# Refining a minibinder against a Bacteroidota HPt domain

The target is a histidine phosphotransfer (HPt) domain-containing protein from Bacteroidota; the sequence shown may be one domain of it. The site is a mostly helical surface mixing nonpolar, polar and charged side chains, and an 87-residue minibinder meets it with strands and loops.

Target sequence: MDSKKLFDLANLSEMLGGDKNAIYQMVKIFLQATPESMNELNICYKKNDLNGVSKLAHKLKSSIDIFCVNDIKQDIRRLENNTRDNINIDELPDLVQKINTILTLAIEQVKAEKEVLNKEFLQNENAQKV

Starting binder: MSEEDLPESVVFVVRGMVDDKKMIARIGVKRDEDGDVDVIIVIYEGSMSRPPKGVYLIGMPKEEFAKIIEALKNDPDLEVKEGPLSQ

Predicted starting complex, target first:
Amino acid sequence: MDSKKLFDLANLSEMLGGDKNAIYQMVKIFLQATPESMNELNICYKKNDLNGVSKLAHKLKSSIDIFCVNDIKQDIRRLENNTRDNINIDELPDLVQKINTILTLAIEQVKAEKEVLNKEFLQNENAQKV
Amino acid sequence: MSEEDLPESVVFVVRGMVDDKKMIARIGVKRDEDGDVDVIIVIYEGSMSRPPKGVYLIGMPKEEFAKIIEALKNDPDLEVKEGPLSQ
């Protein structure tokens, strides 16, 4: 964990009006859905399904933006646009590799942050009515 | 800050009844640099003071989002209010 911080929750918090329960739930969804979307993207890429890659890149773009995974914001956009428009296809291997590498590292960092959030924000309030 | 600022974040609160239950959708919207919007929808039952029932992230073209909001505003069974990003 001595590596560069690859994400930031400030943008998510702003969009959710500081609702800590919603922030925590979105963090959980990111950690569940993002590896699945990346796996689906990789499957589409291996099958040369450019339309599938473009649609998965579009989905990941929103997650990358909201979690401020800024090192790949332009790469995910280039991947989406190039596969949608069938241009610069020779660049796809490098784009896919970089996105996989950075997003995997960011996912691990967000996992650690989820555990911090879990201890600080959510574990006490939900049981009051049961 | 040189170009247009970060897309303004706008919130729509949609209220309605589903199976005789009051349901609330808080729809937070932020423009991205591509002319798309990032949309986070938080679903509540009864009150936004309760834990969310669901949270969803969807990216779409700005024009597509505008059509969706207009459809919600025109639905006679729904109340739609646009508001600030306050707690």
């Amino acid at each position: 964990m001595d590596s560069k911080k690859l994400f930031d929750l400030a943008n998510l918090s702003e969009m959710l009006g500081g609702d800590k329960n919603a922030i925590y739930q979105m963090v959980k969804i990111f950690l569940q859905a993002t590896p699945e979307s990346m796996n689906e993207l990789n499957i589409c890429y291996k099958k040369n399904d450019l339309n599938g890659v473009s649609k998965l890149a579009h989905k990941l773009k929103s997650s990358i933006d909201i979690f401020c995974v800024n090192d790949i914001k332009q790469d995910i956009r280039r991947l989406e646009n190039n596969t949608r428009d069938n241009i610069n296809i020779d660049e796809l291997p490098d784009l896919v590799q970089k996105i996989n590498t950075i997003l995997t590292l960011a996912i691990e960092q967000v996992k650690a942050e989820k555990e911090v959030l879990n201890k600080e924000f959510l574990q006490n309030e939900n049981a009051q009515k049961v | 800050m040189s170009e247009e600022d970060l897309p303004e974040s706008v919130v729509f609160v949609v209220r309605g009844m589903v199976d005789d239950k009051k349901m609330i959708a808080r729809i937070g919207v932020k423009r991205d640099e591509d002319g798309d919007v990032d949309v986070i929808i938080v679903i509540y039952e009864g009150s936004m003071s309760r834990p969310p029932k669901g949270v969803y992230l969807i990216g779409m073209p700005k024009e597509e989002f505008a059509k969706i909001i207009e459809a919600l505003k025109n639905d006679p069974d729904l109340e739609v209010k646009e508001g600030p990003l306050s707690q």

All structures and effects here come from computer prediction, and none has been confirmed by experiment. Each design makes replacements in the binder and is compared with the template, the best design so far, initially the starting binder.

## Design 1

Q: Binder I58, on strand 4, only grazes target S62. What does I58→V do?

A: The predicted effect is neutral, and the template stays. V58 makes no lasting contact, and binder D36 loses its salt bridge to target K61. Position 58 seems peripheral.

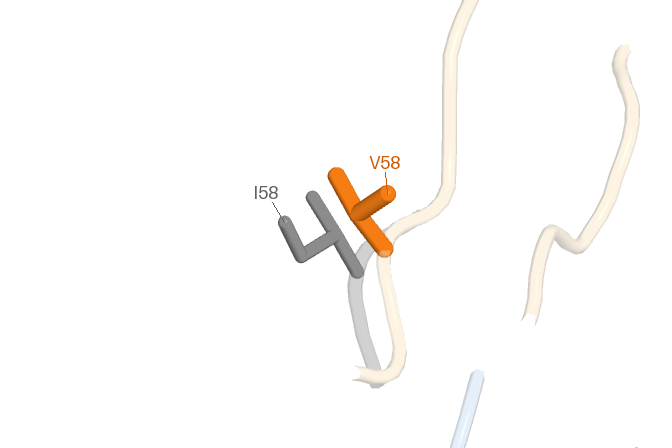
I58→V, with no target residue near enough to draw; close-ups show old side chains in gray, new ones in orange and target residues in blue. Dashes in these pictures mark polar contacts in a single prediction; the text goes by what most predictions agree on, which may be fewer bonds.

## Design 2

Q: On strand 3, binder D38 hydrogen-bonds to target S62 and rests against S62 and I66, close to the like-charged D65. How does D38→N fare?

A: Its predicted effect is positive, making this the template. N38 keeps those contacts and adds a hydrogen bond to target D65. The amide probably turns a repulsive neighbor into a partner while preserving shape.

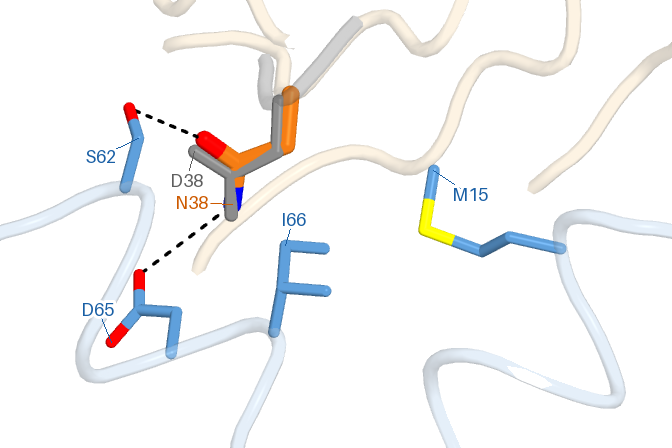
D38→N with target M15, S62, D65 and I66.

## Design 3

Q: Binder V42, on strand 3, lies against target A22. What follows from V42→E?

A: The predicted effect is strongly negative. E42 touches target L16 and A22 but brings its charge near target D19, and binder I40 loses contact with target L16 and I66. Repulsion and the cost of placing an acid against nonpolar groups are likely causes.

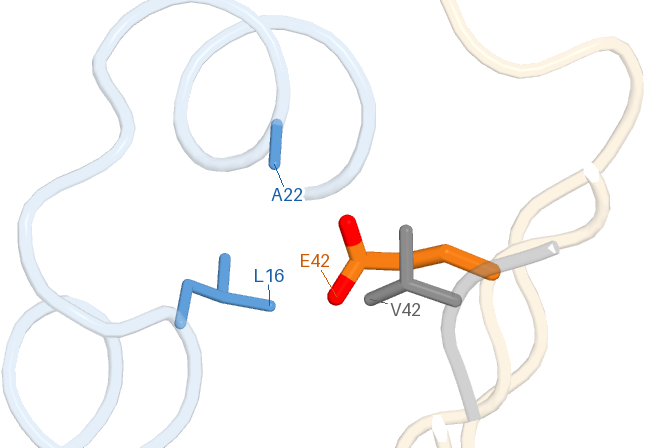
V42→E with target L16 and A22.

## Design 4

Q: Binder loop residue L85 leans on target E14 and M15. Does L85→M matter?

A: The template stands, as the predicted effect is neutral. M85 touches the same residues, so a flexible nonpolar chain appears to serve about as well.

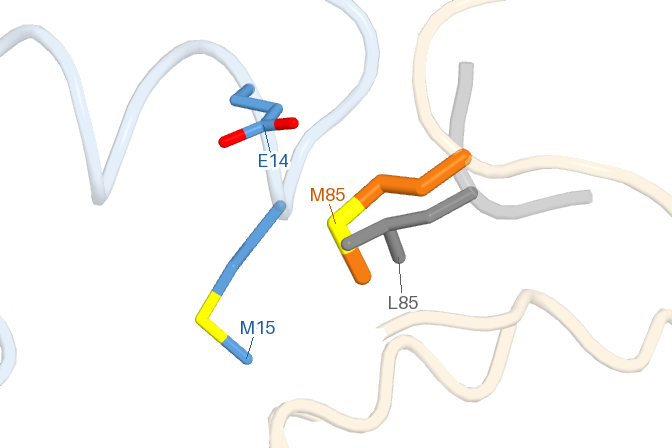
L85→M with target E14 and M15.

## Design 5

Q: On strand 2, binder K30 hydrogen-bonds to target N11, forms a salt bridge with E14 and lies against M15. Binder Q87, at the chain's end, has no stable contact. What about K30→L + Q87→R?

A: Together they have a strongly negative predicted effect. L30 touches target N11 and M15 without either polar bond, and R87 finds no partner. Binder R26 and P52 also lose hydrogen bonds. Losing lysine's amine is a plausible cause, though the replacements are not separated.

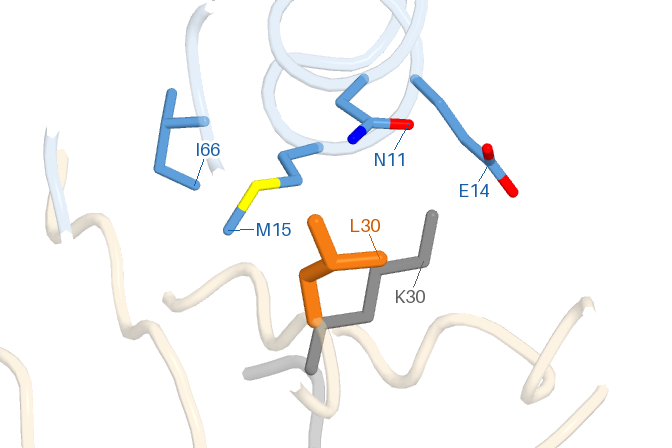
K30→L with target N11, E14, M15 and I66.

## Design 6

Q: Binder N38 hydrogen-bonds to target S62 and D65 and contacts I66. What happens with N38→T?

A: The predicted effect is negative. T38 retains only the I66 contact, which binder L57 now loses. Threonine is polar, but probably too short to bond where the amide does.

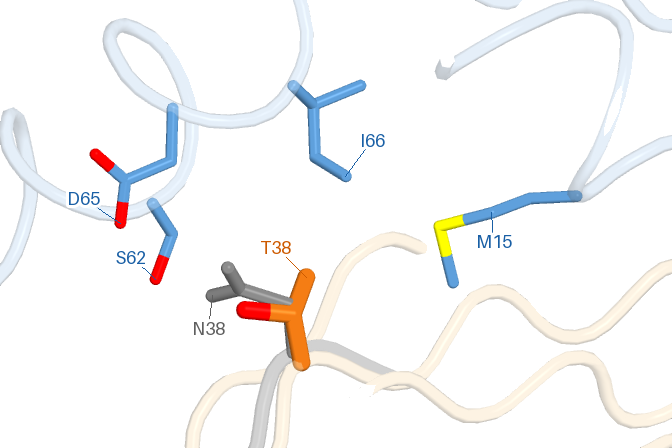
N38→T with target M15, S62, D65 and I66.

## Design 7

Q: Binder loop residue P51 brushes target N21, while V55, on strand 4, sits against target A22, Q25 and M26. How does P51→V + V55→I compare?

A: For the pair, the predicted effect is negative. V51 has no lasting contact, and I55 shifts to target M26 and I29. Binder R26 loses its contacts and K30 its hydrogen bond, although other contacts form. The binder may sit differently, but neither replacement can be singled out.

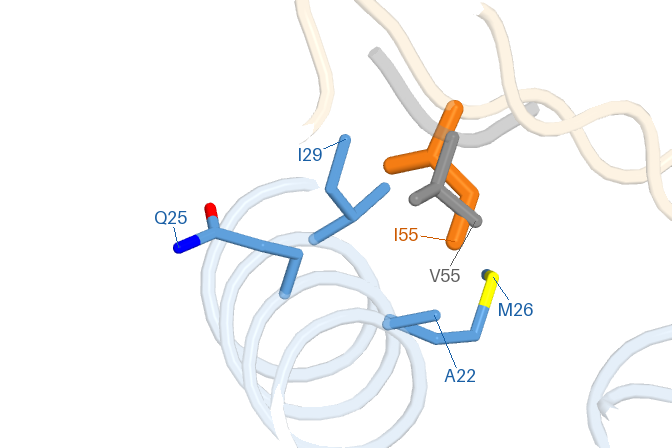
V55→I with target A22, Q25, M26 and I29.

## Design 8

Q: Binder D36, on strand 3, forms a salt bridge with target K61. What does D36→S bring?

A: It brings a negative predicted effect. S36 makes no steady contact, and binder E33 and D34 loosen their hold on target R77. The acid may help position this whole acidic stretch against the target's basic residues.

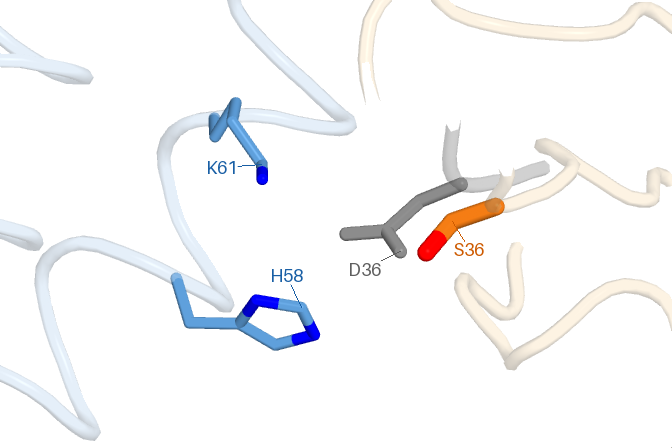
D36→S with target H58 and K61.

## Design 9

Q: Binder I40, on strand 3, nestles against target M15, L16 and I66. What is the result of I40→N?

A: The predicted effect is strongly negative. The binder can no longer be placed reliably, so new contacts cannot be read. An amide presumably pays heavily for leaving water to enter this nonpolar patch.

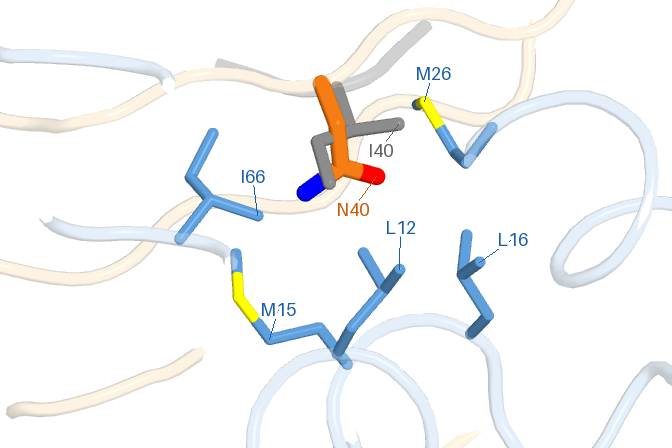
I40→N with target L12, M15, L16, M26 and I66.

## Design 10

Q: Binder K30 engages target N11, E14 and M15, and binder D36 pairs with target K61. How does K30→R + D36→N perform?

A: The combined predicted effect is negative. R30 preserves lysine's bonds, whereas N36 only skims target K61, and binder E33 loses its salt bridge to target R77. This resemblance to D36→S suggests the missing acid matters, though arginine may contribute.

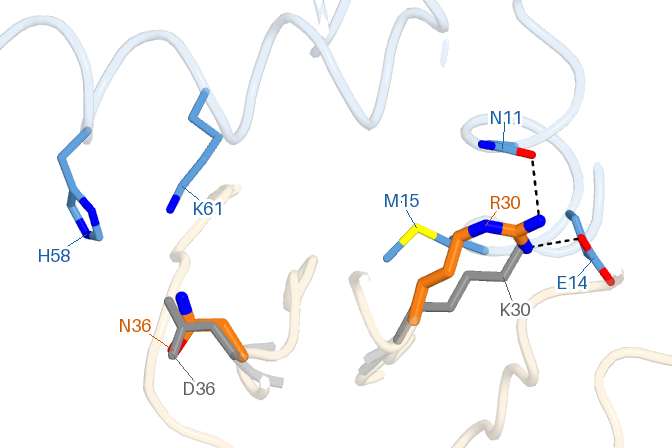
K30→R + D36→N with target N11, E14, M15, H58 and K61.

## Design 11

Q: Binder V42 rests on target A22. What does V42→T change?

A: The predicted effect is positive, and this becomes the template. T42 only lightly touches target L16 and A22, so contacts do not explain the gain. Threonine keeps valine's size and, unlike glutamate, adds polarity without charge, which may suit a spot near target D19.

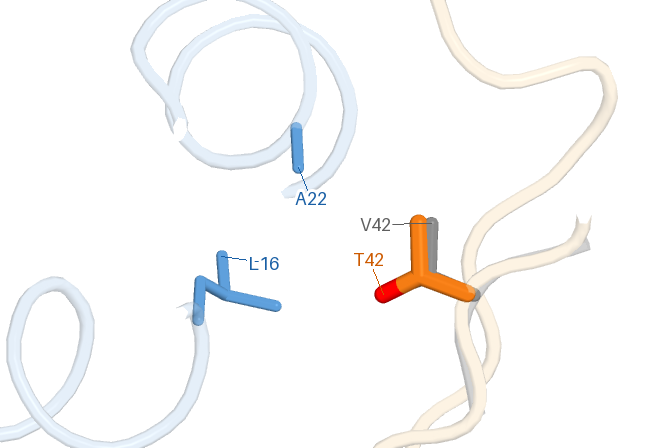
V42→T with target L16 and A22.

## Design 12

Q: Binder K30 bonds to target N11 and E14 while lying along M15. What comes of K30→Y?

A: A strongly negative predicted effect results. Y30 keeps only the M15 contact. Like leucine, tyrosine lacks a positive charge, which suggests that nonpolar contact cannot substitute for the bonds to N11 and E14.

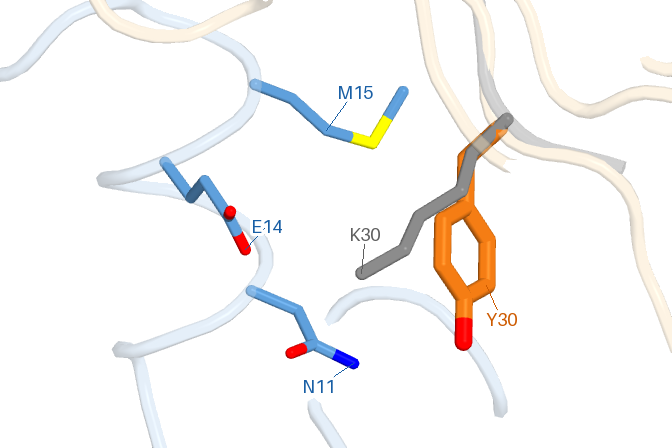
K30→Y with target N11, E14 and M15.

## Design 13

Q: In this template, binder P51 sits against target N21. What does P51→I do?

A: The predicted effect is neutral, leaving the template unchanged. I51 touches target E125 instead, apparently exchanging one peripheral contact for another.

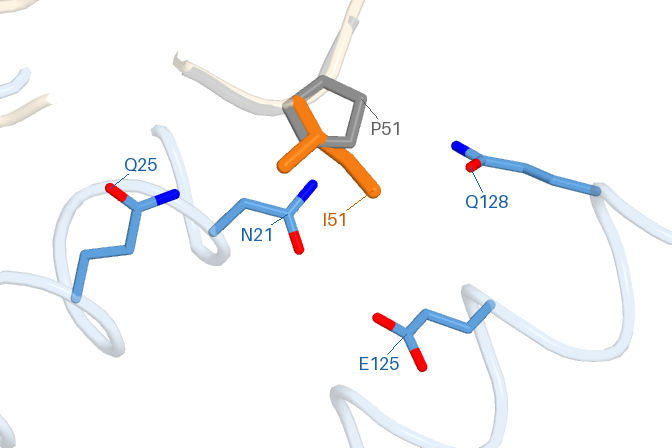
P51→I with target N21, Q25, E125 and Q128.

## Design 14

Q: The binder's own K73, in its helix, has no steady contact with the target. Does K73→R register?

A: Here the predicted effect is neutral, and the template is retained. R73 keeps the charge and likewise stays clear of the target, which probably explains the indifference.

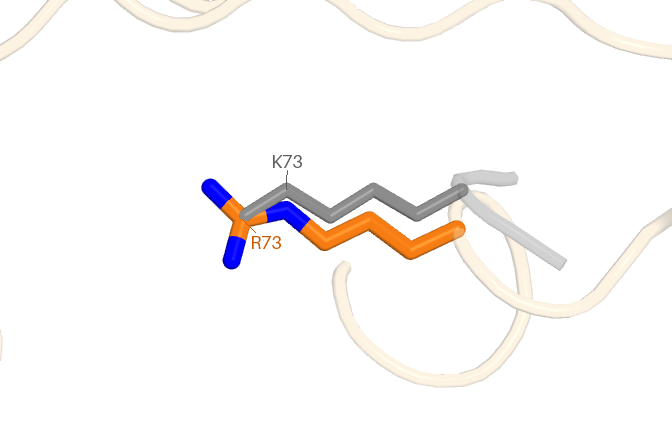
Binder K73→R, with no target residue near enough to draw.

## Design 15

Q: Binder L85 contacts target E14 and M15. How does L85→F turn out?

A: Its predicted effect is negative. F85 holds neither contact. The rigid ring seems unable to settle where leucine and methionine both fit.

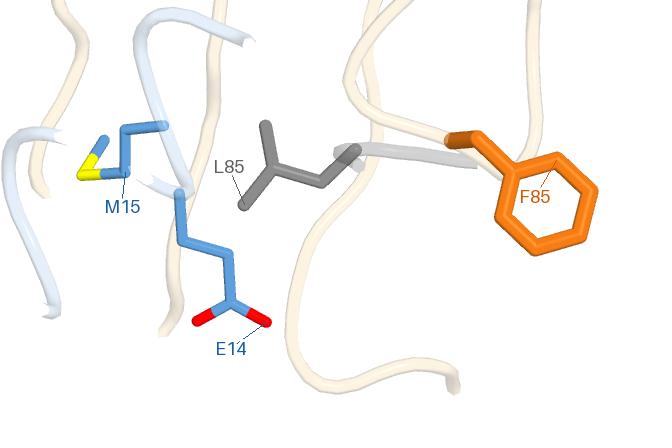
L85→F with target E14 and M15.

## Design 16

Q: Binder I40 meets target M15, L16 and I66, and binder P51 meets target N21. What happens with I40→L + P51→I?

A: The predicted effect is positive, giving a new template with both replacements. L40 keeps the old contacts and adds target L12 and M26, while I51 brushes target N21, Q25 and E125. Binder D32 gains a salt bridge to target R77. Since P51→I alone is neutral, leucine is the likely source, its branching apparently filling the nonpolar patch better.

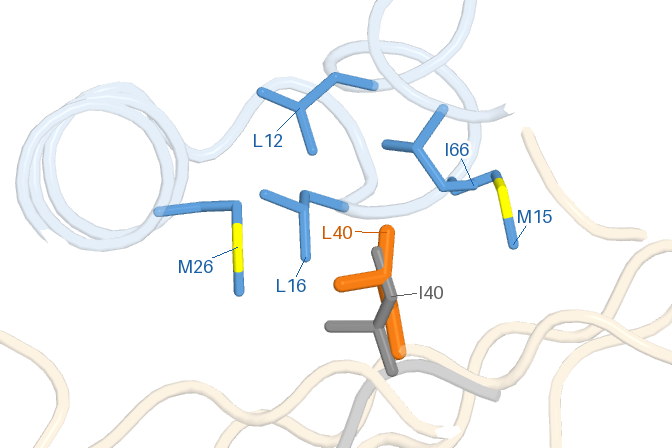
I40→L with target L12, M15, L16, M26 and I66.

## Design 17

Q: On strand 2, binder R26 hydrogen-bonds to the backbone of target M15 and lies against L16. Binder D36 pairs with target K61. What does R26→F + D36→N do?

A: Jointly, their predicted effect is strongly negative. F26 has no stable contact, and N36 only grazes target H58 and K61. Binder N38 also loses its bond to target D65, and L40 its contact with target I66. Both replacements remove polar anchors, so each may contribute.

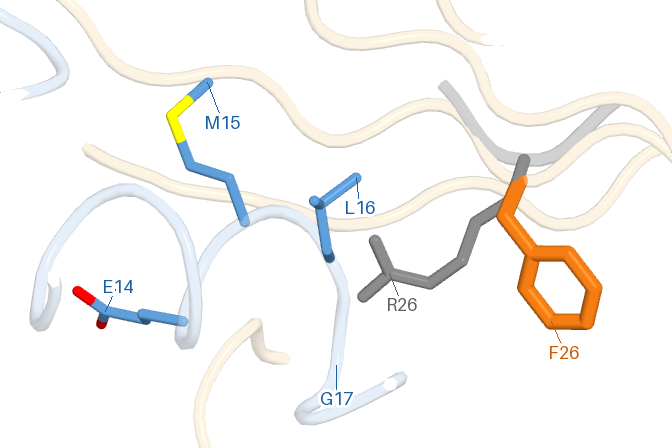
R26→F with target E14, M15, L16 and G17.

## What this target wants

Design 16 is the best overall, carrying D38→N + I40→L + V42→T + P51→I. Its predicted effect relative to the start is strongly positive, and its modelled interface is confident.

Final binder: MSEEDLPESVVFVVRGMVDDKKMIARIGVKRDEDGDVNVLITIYEGSMSRIPKGVYLIGMPKEEFAKIIEALKNDPDLEVKEGPLSQ

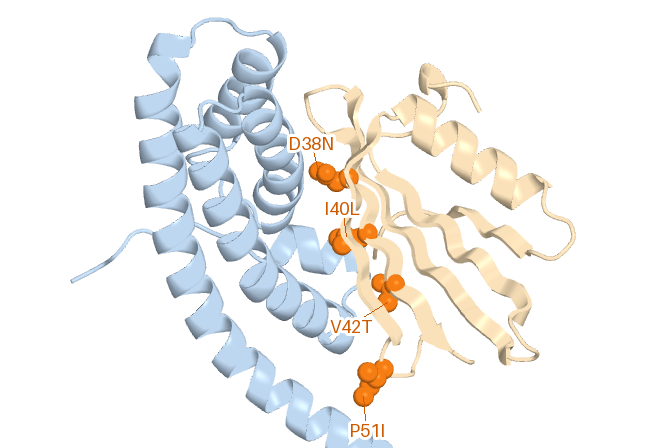
The final complex, with the target pale blue, the binder pale orange and side chains differing from the start as orange spheres.

The predictions favor a nonpolar center surrounded by matched polar groups. Binder position 40 does best with leucine against target L12, M15, L16, M26 and I66, with binder V55 and L57 extending the nonpolar contact. Position 38 prefers asparagine, bonding to target S62 and D65, and position 42 prefers small, uncharged threonine.

On one flank, the predictions favor binder K30 facing target N11 and E14, a flexible nonpolar residue at 85 and, less certainly, R26 at the target's M15 backbone. On the other, they favor keeping D36 and its acidic neighbors toward target K61 and R77. Binder positions 51, 58 and 73 tolerate the replacements tried singly.

The predictions argue against a polar side chain at binder position 40, acids at 38 or 42, threonine at 38, uncharged residues at 30 or 36, and an aromatic ring at 85.